Shaping a nanobody against a BrnT family toxin

This site on a BrnT family toxin from Alphaproteobacteria poses a mixed chemical problem. Its strands and loops set aromatic and aliphatic side chains among charged ones and exposed backbone groups, so a binder must cover greasy surface while giving polar atoms partners.

Target sequence: MLEWDENKSRKCLEDQGFDFSIAYDFDFTTAVIFTDDRKDYGEIRYKAFNMIGIVLYNVVFTRRGENIRIISIRRVHKKEGKHYGF

Starting nanobody: QVQLVETGGGLVQAGGSLRLSCATSGFISNVIIMGWYRQAPGKERELVASITRNGSTGYADSVKGRFTISRDNAKNTISLEMNSLKPDDTAVYYCNIFIFDGTLRNNWGQGTQVTVSS

Predicted starting complex, target first:
């Protein structure tokens, strides 16, 4: 199950033209996933990269029980995507 | 259904080391994240270390520099090497695999006790 902060989702829609519900189309099982264990978070976060259609996205998330909590989503430019094998 | 079996727990003195292993029941192609959790009496289960499907590792602040997660694809196992153990590391340690099989699922082992004496 996916969950998120609705205020952050709304800001994403305003800034980028999509809200966090786009994560339902994101395939975590074929994504490239990195850990982000910086001290400021107090938890382990993950940065996942994968395509939805022809657009590359970065989904930052953490695990909450059986749920994925979405922290942020952004589009990723092709030059950055080549760094992750896209 | 994926079955997970932890081994390697036990009693050790402070400053000592243990290596936990988690055997899986087979090849898991739909894995997202694998990891180790722990739960001390009266506390919530906490994530200790994780390794992603593409090999990226992460650690809780309390164990960084002391614990190392690794994976052996040939044996279908993940391991937690624990060094410089402290009494605060005393807990039941659980292997976990986060997968997608039509829905997102956690798969848990039964747990193995680690006790660190002063």
């Amino acid at each position: 199950m996916l969950e998120w902060d609705e205020n952050k989702s709304r800001k994403c829609l305003e800034d980028q033209g999509f809200d966090f519900s786009i994560a339902y189309d994101f395939d975590f099982t074929t994504a490239v996933i990195f850990t982000d264990d910086r001290k400021d978070y107090g938890e382990i976060r993950y940065k996942a990269f994968n395509m939805i259609g022809i657009v590359l996205y970065n989904v930052v998330f953490t695990r909450r029980g059986e749920n994925i909590r979405i922290i942020s989503i952004r589009r990723v430019h092709k030059k950055e995507g080549k760094h992750y094998g896209f | 259904q994926v079955q997970l079996v932890e081994t390697g727990g036990g009693l050790v003195q402070a400053g000592g080391s243990l290596r936990l292993s988690c055997a899986t029941s087979g090849f898991i192609s739909n894995v997202i994240i694998m990891g180790w959790y722990r739960q001390a009496p009266g506390k919530e289960r906490e994530l200790v270390a994780s390794i992603t499907r593409n090999g990226s590792t992460g650690y809780a602040d309390s164990v960084k520099g002391r614990f190392t997660i690794s994976r052996d694809n040939a044996k279908n196992t993940i391991s937690l090497e624990m060094n410089s153990l402290k009494p605060d590391d005393t807990a039941v340690y659980y292997c976990n695999i986060f997968i997608f099989d039509g829905t997102l699922r956690n798969n848990w082992g039964q747990g193995t006790q680690v006790t660190v004496s002063s």

Numbering runs sequentially along each chain, and residues belong to the nanobody unless marked as the target's. All structures and binding outcomes here are predictions from modeled interfaces, not measurements. Each variant is compared with the parent sequence, the best design so far.

Are S50L, L104H and R105D together predicted to raise affinity?

Result: No, they reduce it. In CDR2, L50 packs against target T35, I44 and Y46 but cannot make serine's hydrogen bond to that tyrosine. In CDR3, H104 leaves target I68 for E66, and position 105 loses its faint contact. The swaps share the blame, and the parent sequence stays.

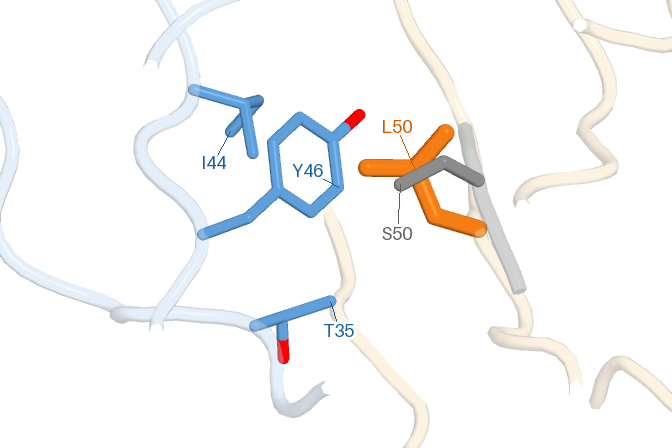
S50L beside target T35, I44 and Y46, with the old side chain gray, the new one orange and target residues blue. These views use one predicted model apiece and draw its polar contacts as dashes; a bond that most other predictions lack is treated as absent in the text.

Does N96Y leave predicted binding unchanged?

Result: No, it falls sharply. N96 in CDR3 hydrogen-bonds to target R63, whereas tyrosine only leans against it. The arginine seems to need a compact polar partner here.

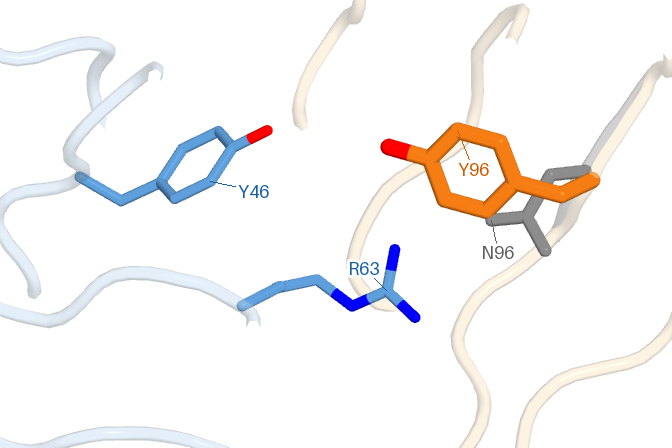
N96Y with target Y46 and R63.

Assume I33K, T52N and R53K are introduced. Is binding predicted to drop?

Result: Yes, steeply, and no reliable pose emerges. In the parent sequence, I33 of CDR1 rests on target Y46, F61 and R63, while T52 and R53 hydrogen-bond to target backbone. Lysine beside aromatic rings and an arginine is a plausible culprit, though it is not isolated.

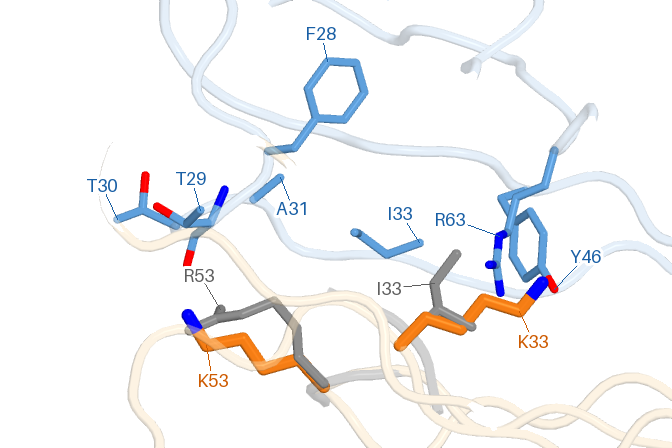
R53K and I33K laid onto the parent's pose, near target T29, A31, Y46 and R63.

Is N106Y a gain-of-affinity swap in the model?

Result: No, affinity declines. The CDR3 asparagine hydrogen-bonds to target R63, E66 and the backbone of G65. Tyrosine keeps only the bond to R63, and its packing apparently cannot replace the amide's network.

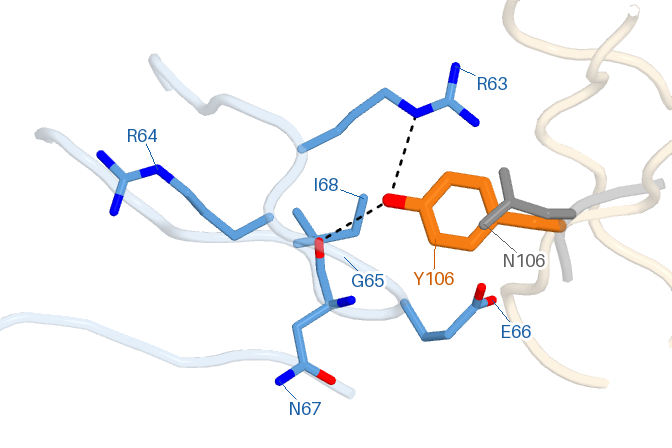
N106Y with target R63, G65 and E66.

Is binding expected to hold steady with G58I?

Result: No, it plunges, and the complex cannot be placed with confidence. G58 in CDR2 just grazes target T35, D37 and I44. A branched side chain may not fit there, or the backbone may need glycine's flexibility.

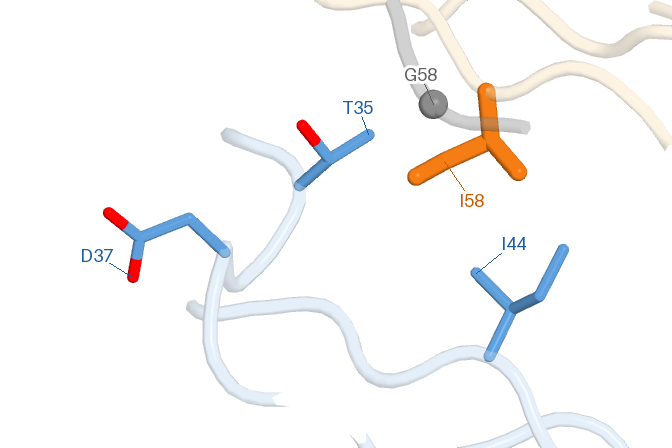
G58I near target T35, D37 and I44.

Suppose S56T, T57A and L104T are combined. Does predicted binding drop?

Result: Yes, it drops. T56 and A57 preserve the hydrogen bonds to target T35, and T104 stays on target I68 while adding bonds to the backbone of target M1 and E66. R53 loses its bond to target A31, but the contacts do not clearly explain the decline.

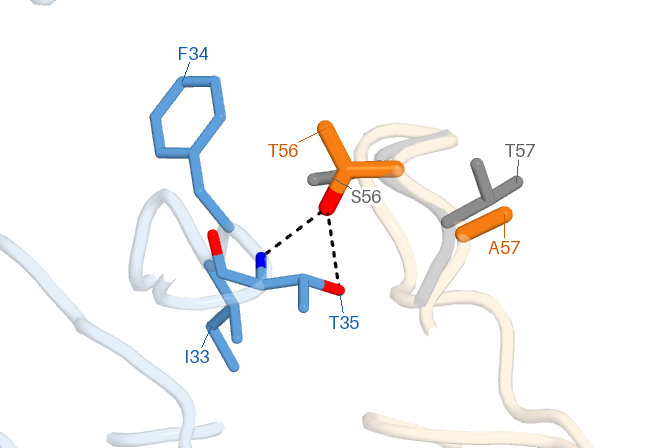
S56T and T57A along target I33, F34 and T35.

Do I33P, Y59D and F98I improve predicted affinity?

Result: No, they reduce it greatly, leaving no trustworthy pose. The swaps alter I33's hydrophobic contact, F98's packing against target R63 and I68, and position 59, whose backbone bonds to target D37. Proline could distort the strand and aspartate could repel target D37, but these effects cannot be separated.

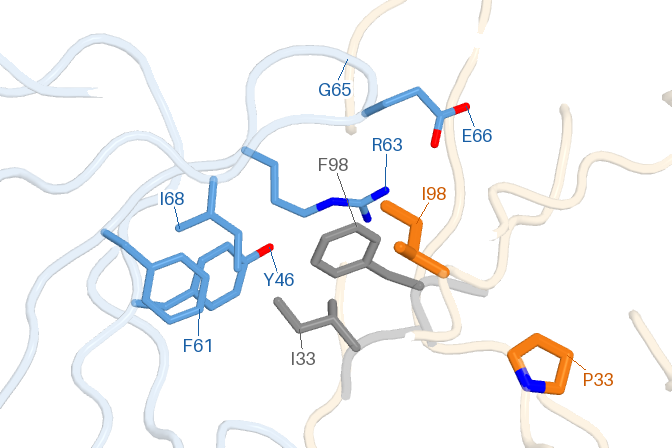
F98I and I33P laid onto the parent's pose, near target Y46, F61, R63 and I68.

Does N54Y leave modeled binding where it was?

Result: No, binding goes down. Tyrosine keeps this CDR2 position's contact with target V32 but gives up the hydrogen bond to the backbone of target I33. Neighboring R53 also loses its bond to target A31, suggesting that the ring unsettles the loop.

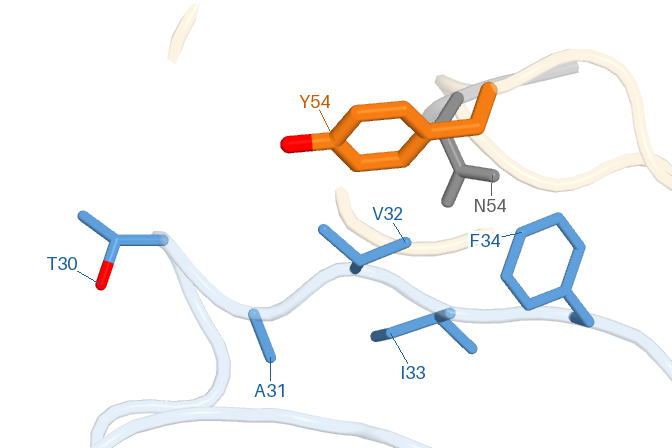
N54Y with target A31, V32 and I33.

Assume N30G is introduced. Is binding predicted to weaken?

Result: No, it is predicted to rise, and this variant becomes the parent sequence. Both residues merely brush target T29, so contacts do not explain the gain. Glycine may let CDR1 adopt a more comfortable shape.

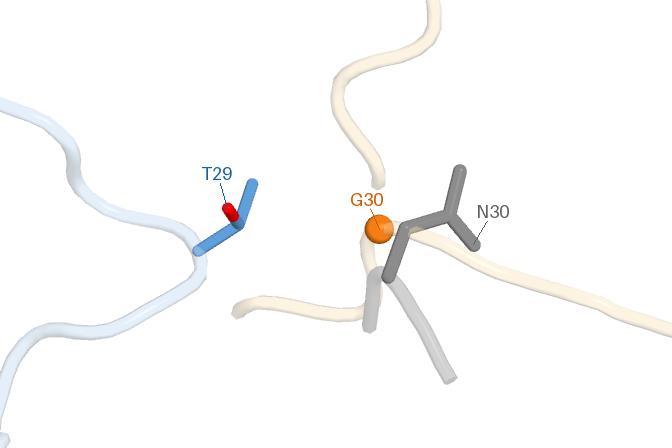
N30G next to target T29.

Is S56I predicted to be a gain-of-affinity swap?

Result: No, affinity falls a long way. Isoleucine still packs against target F34, but it lacks the hydroxyl and loses the hydrogen bond to the backbone of target T35. That polar link appears to matter more than added hydrophobic bulk.

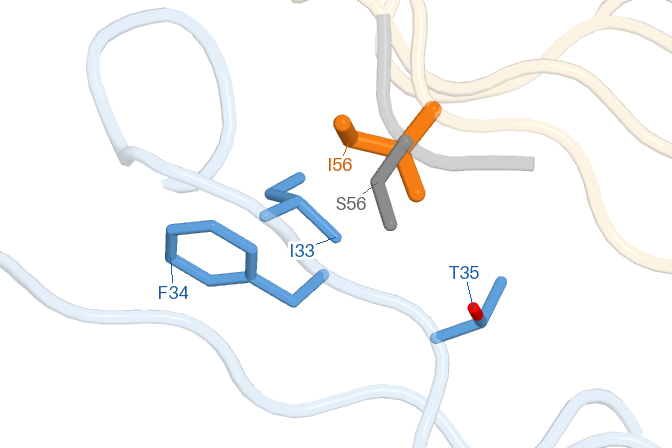
S56I with target I33, F34 and T35.

Does R53K leave predicted binding unchanged?

Result: No, it goes down. Lysine retains the charge and the bonds to the backbone of target T29 and A31, but loses contact with target T30 and I33. Arginine's broad, flat tip may cover this patch better.

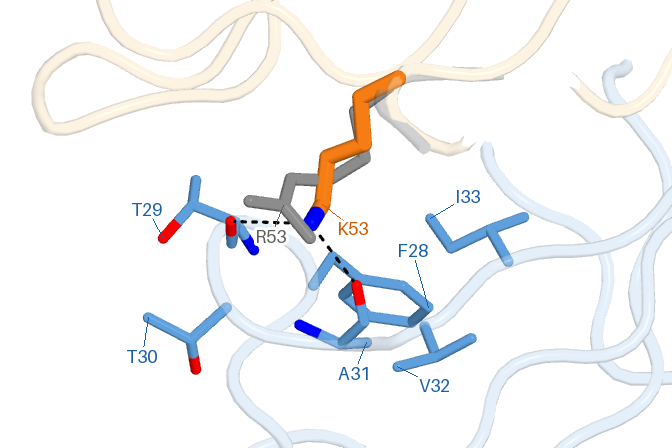
R53K with target T29, T30, A31 and I33.

If F98G is introduced, is binding expected to drop?

Result: Yes, it weakens. The CDR3 ring lies against target R63 and I68, while glycine hardly reaches the arginine. New contacts elsewhere apparently do not make up for the gap.

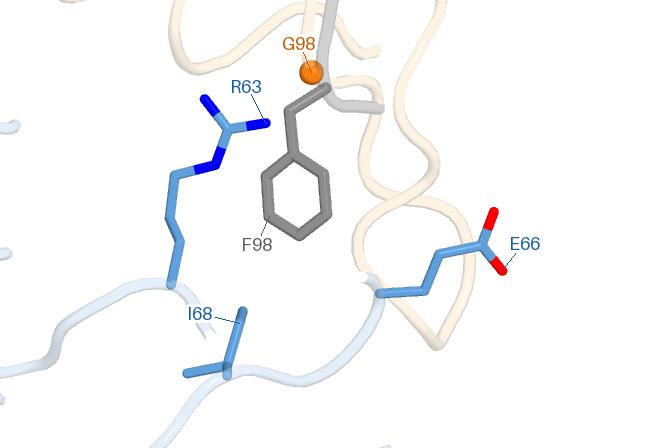
F98G with target R63, E66 and I68.

Do I33T, G58L and F98W together raise modeled affinity?

Result: No, they lower it drastically, with no dependable pose. Threonine puts a hydroxyl where I33 meets target Y46 and F61, leucine adds bulk near target T35 and I44, and tryptophan enlarges the ring beside target R63. Filling position 58 echoes G58I, but any of these swaps could contribute.

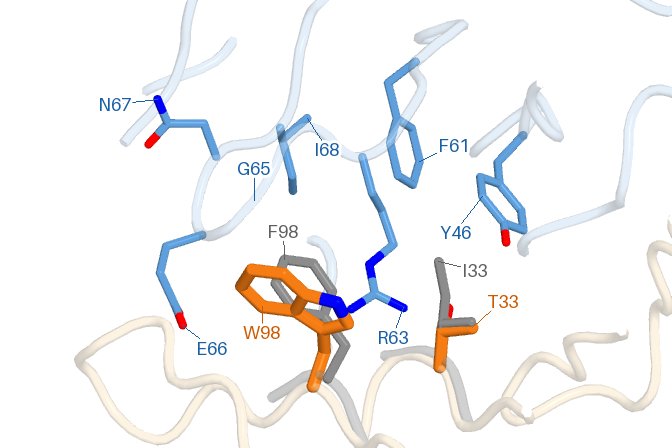
F98W and I33T laid onto the parent's pose, near target Y46, F61, R63 and I68.

Is predicted binding the same after G30T?

Result: No, it decreases. Threonine does pack against target T29, but R53 loses its bond to target A31 and its contact with target T30 and I33. As with asparagine, a side chain here may hinder the way the loops settle.

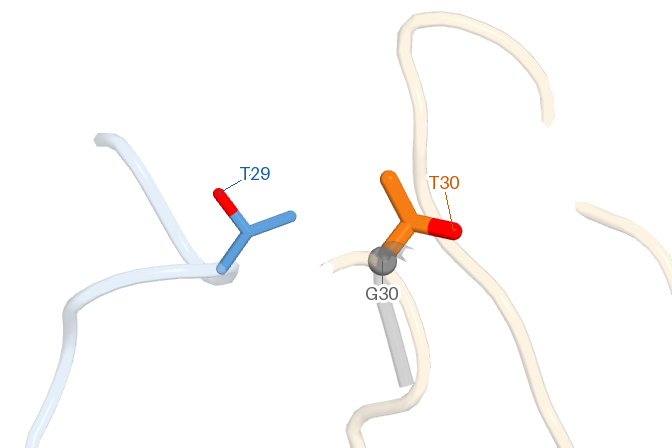
G30T next to target T29.

Assume N54E is introduced. Is binding predicted to drop?

Result: No, it rises, and E54 joins G30 in the parent sequence. Unlike tyrosine, glutamate preserves the hydrogen bond to the backbone of target I33. It still touches target V32 and trades packing on target I33 for F34. Its longer reach may help, even though R53 loses its packing.

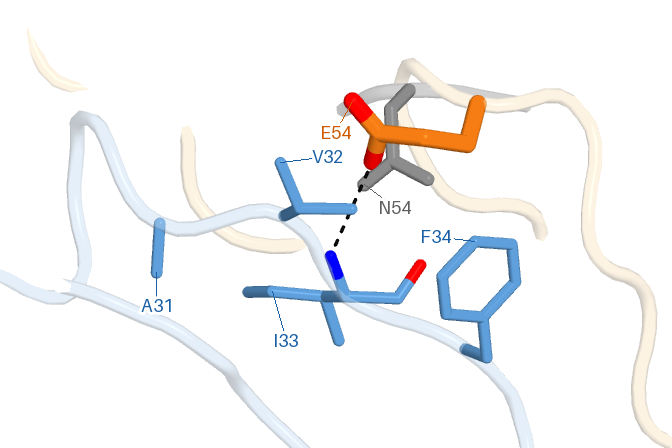
N54E with target V32, I33 and F34.

With E54 in place, is R53K predicted to improve affinity?

Result: No, it reduces affinity. Both residues bond to the backbone of target T29 and A31, and the variant even adds contacts elsewhere. The contacts leave this loss unexplained, and lost packing cannot be the whole story of the earlier R53K result.

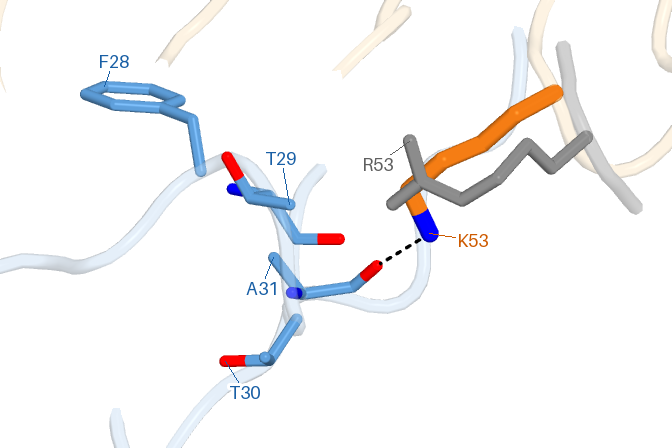
R53K with target F28, T29, T30 and A31.

Do R53K, F98L and L104F together leave predicted binding unchanged?

Result: No, binding goes up, and all three swaps are kept. F104 reaches target L2 and F28 while holding target I68. The smaller L98 keeps only target R63, and K53 bonds only to target A31. Since R53K alone is unfavorable, the gain probably comes from CDR3, perhaps because leucine makes room for the new ring, but neither swap there is tested alone.

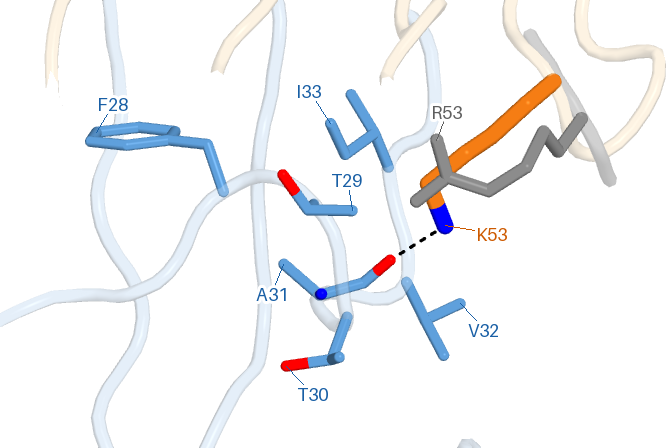
R53K near target T29, A31 and I33.

This variant is the best overall. It carries N30G, R53K, N54E, F98L and L104F, has a confidently modeled interface, and is predicted to bind far better than the starting nanobody.

Final sequence: QVQLVETGGGLVQAGGSLRLSCATSGFISGVIIMGWYRQAPGKERELVASITKEGSTGYADSVKGRFTISRDNAKNTISLEMNSLKPDDTAVYYCNILIFDGTFRNNWGQGTQVTVSS

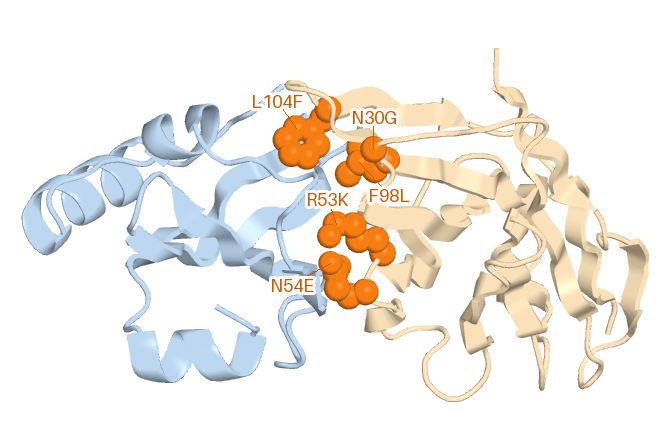
The final complex, with the target pale blue, the nanobody pale orange and side chains that differ from the start as orange spheres.

What does this target want from a binder? The predictions favor a CDR2 that hydrogen-bonds along target A31 to T35, using T52, a basic residue at 53, glutamate at 54, serine at 56 and the backbone of 57. Around target R63 and E66, they favor the compact amides of N96 and N106. Hydrophobic contact comes from I33 on target Y46 and F61, and from L98 with F104, a pair that spans target R63, L2, F28 and I68. Glycine is preferred at 30 and 58.

The predictions argue against tyrosine at 54, 96 or 106, isoleucine at 56, bulk at 58, stripping the side chain from 98, and lysine at 53 as a lone swap. Here, added bulk fares poorly wherever it costs a hydrogen bond.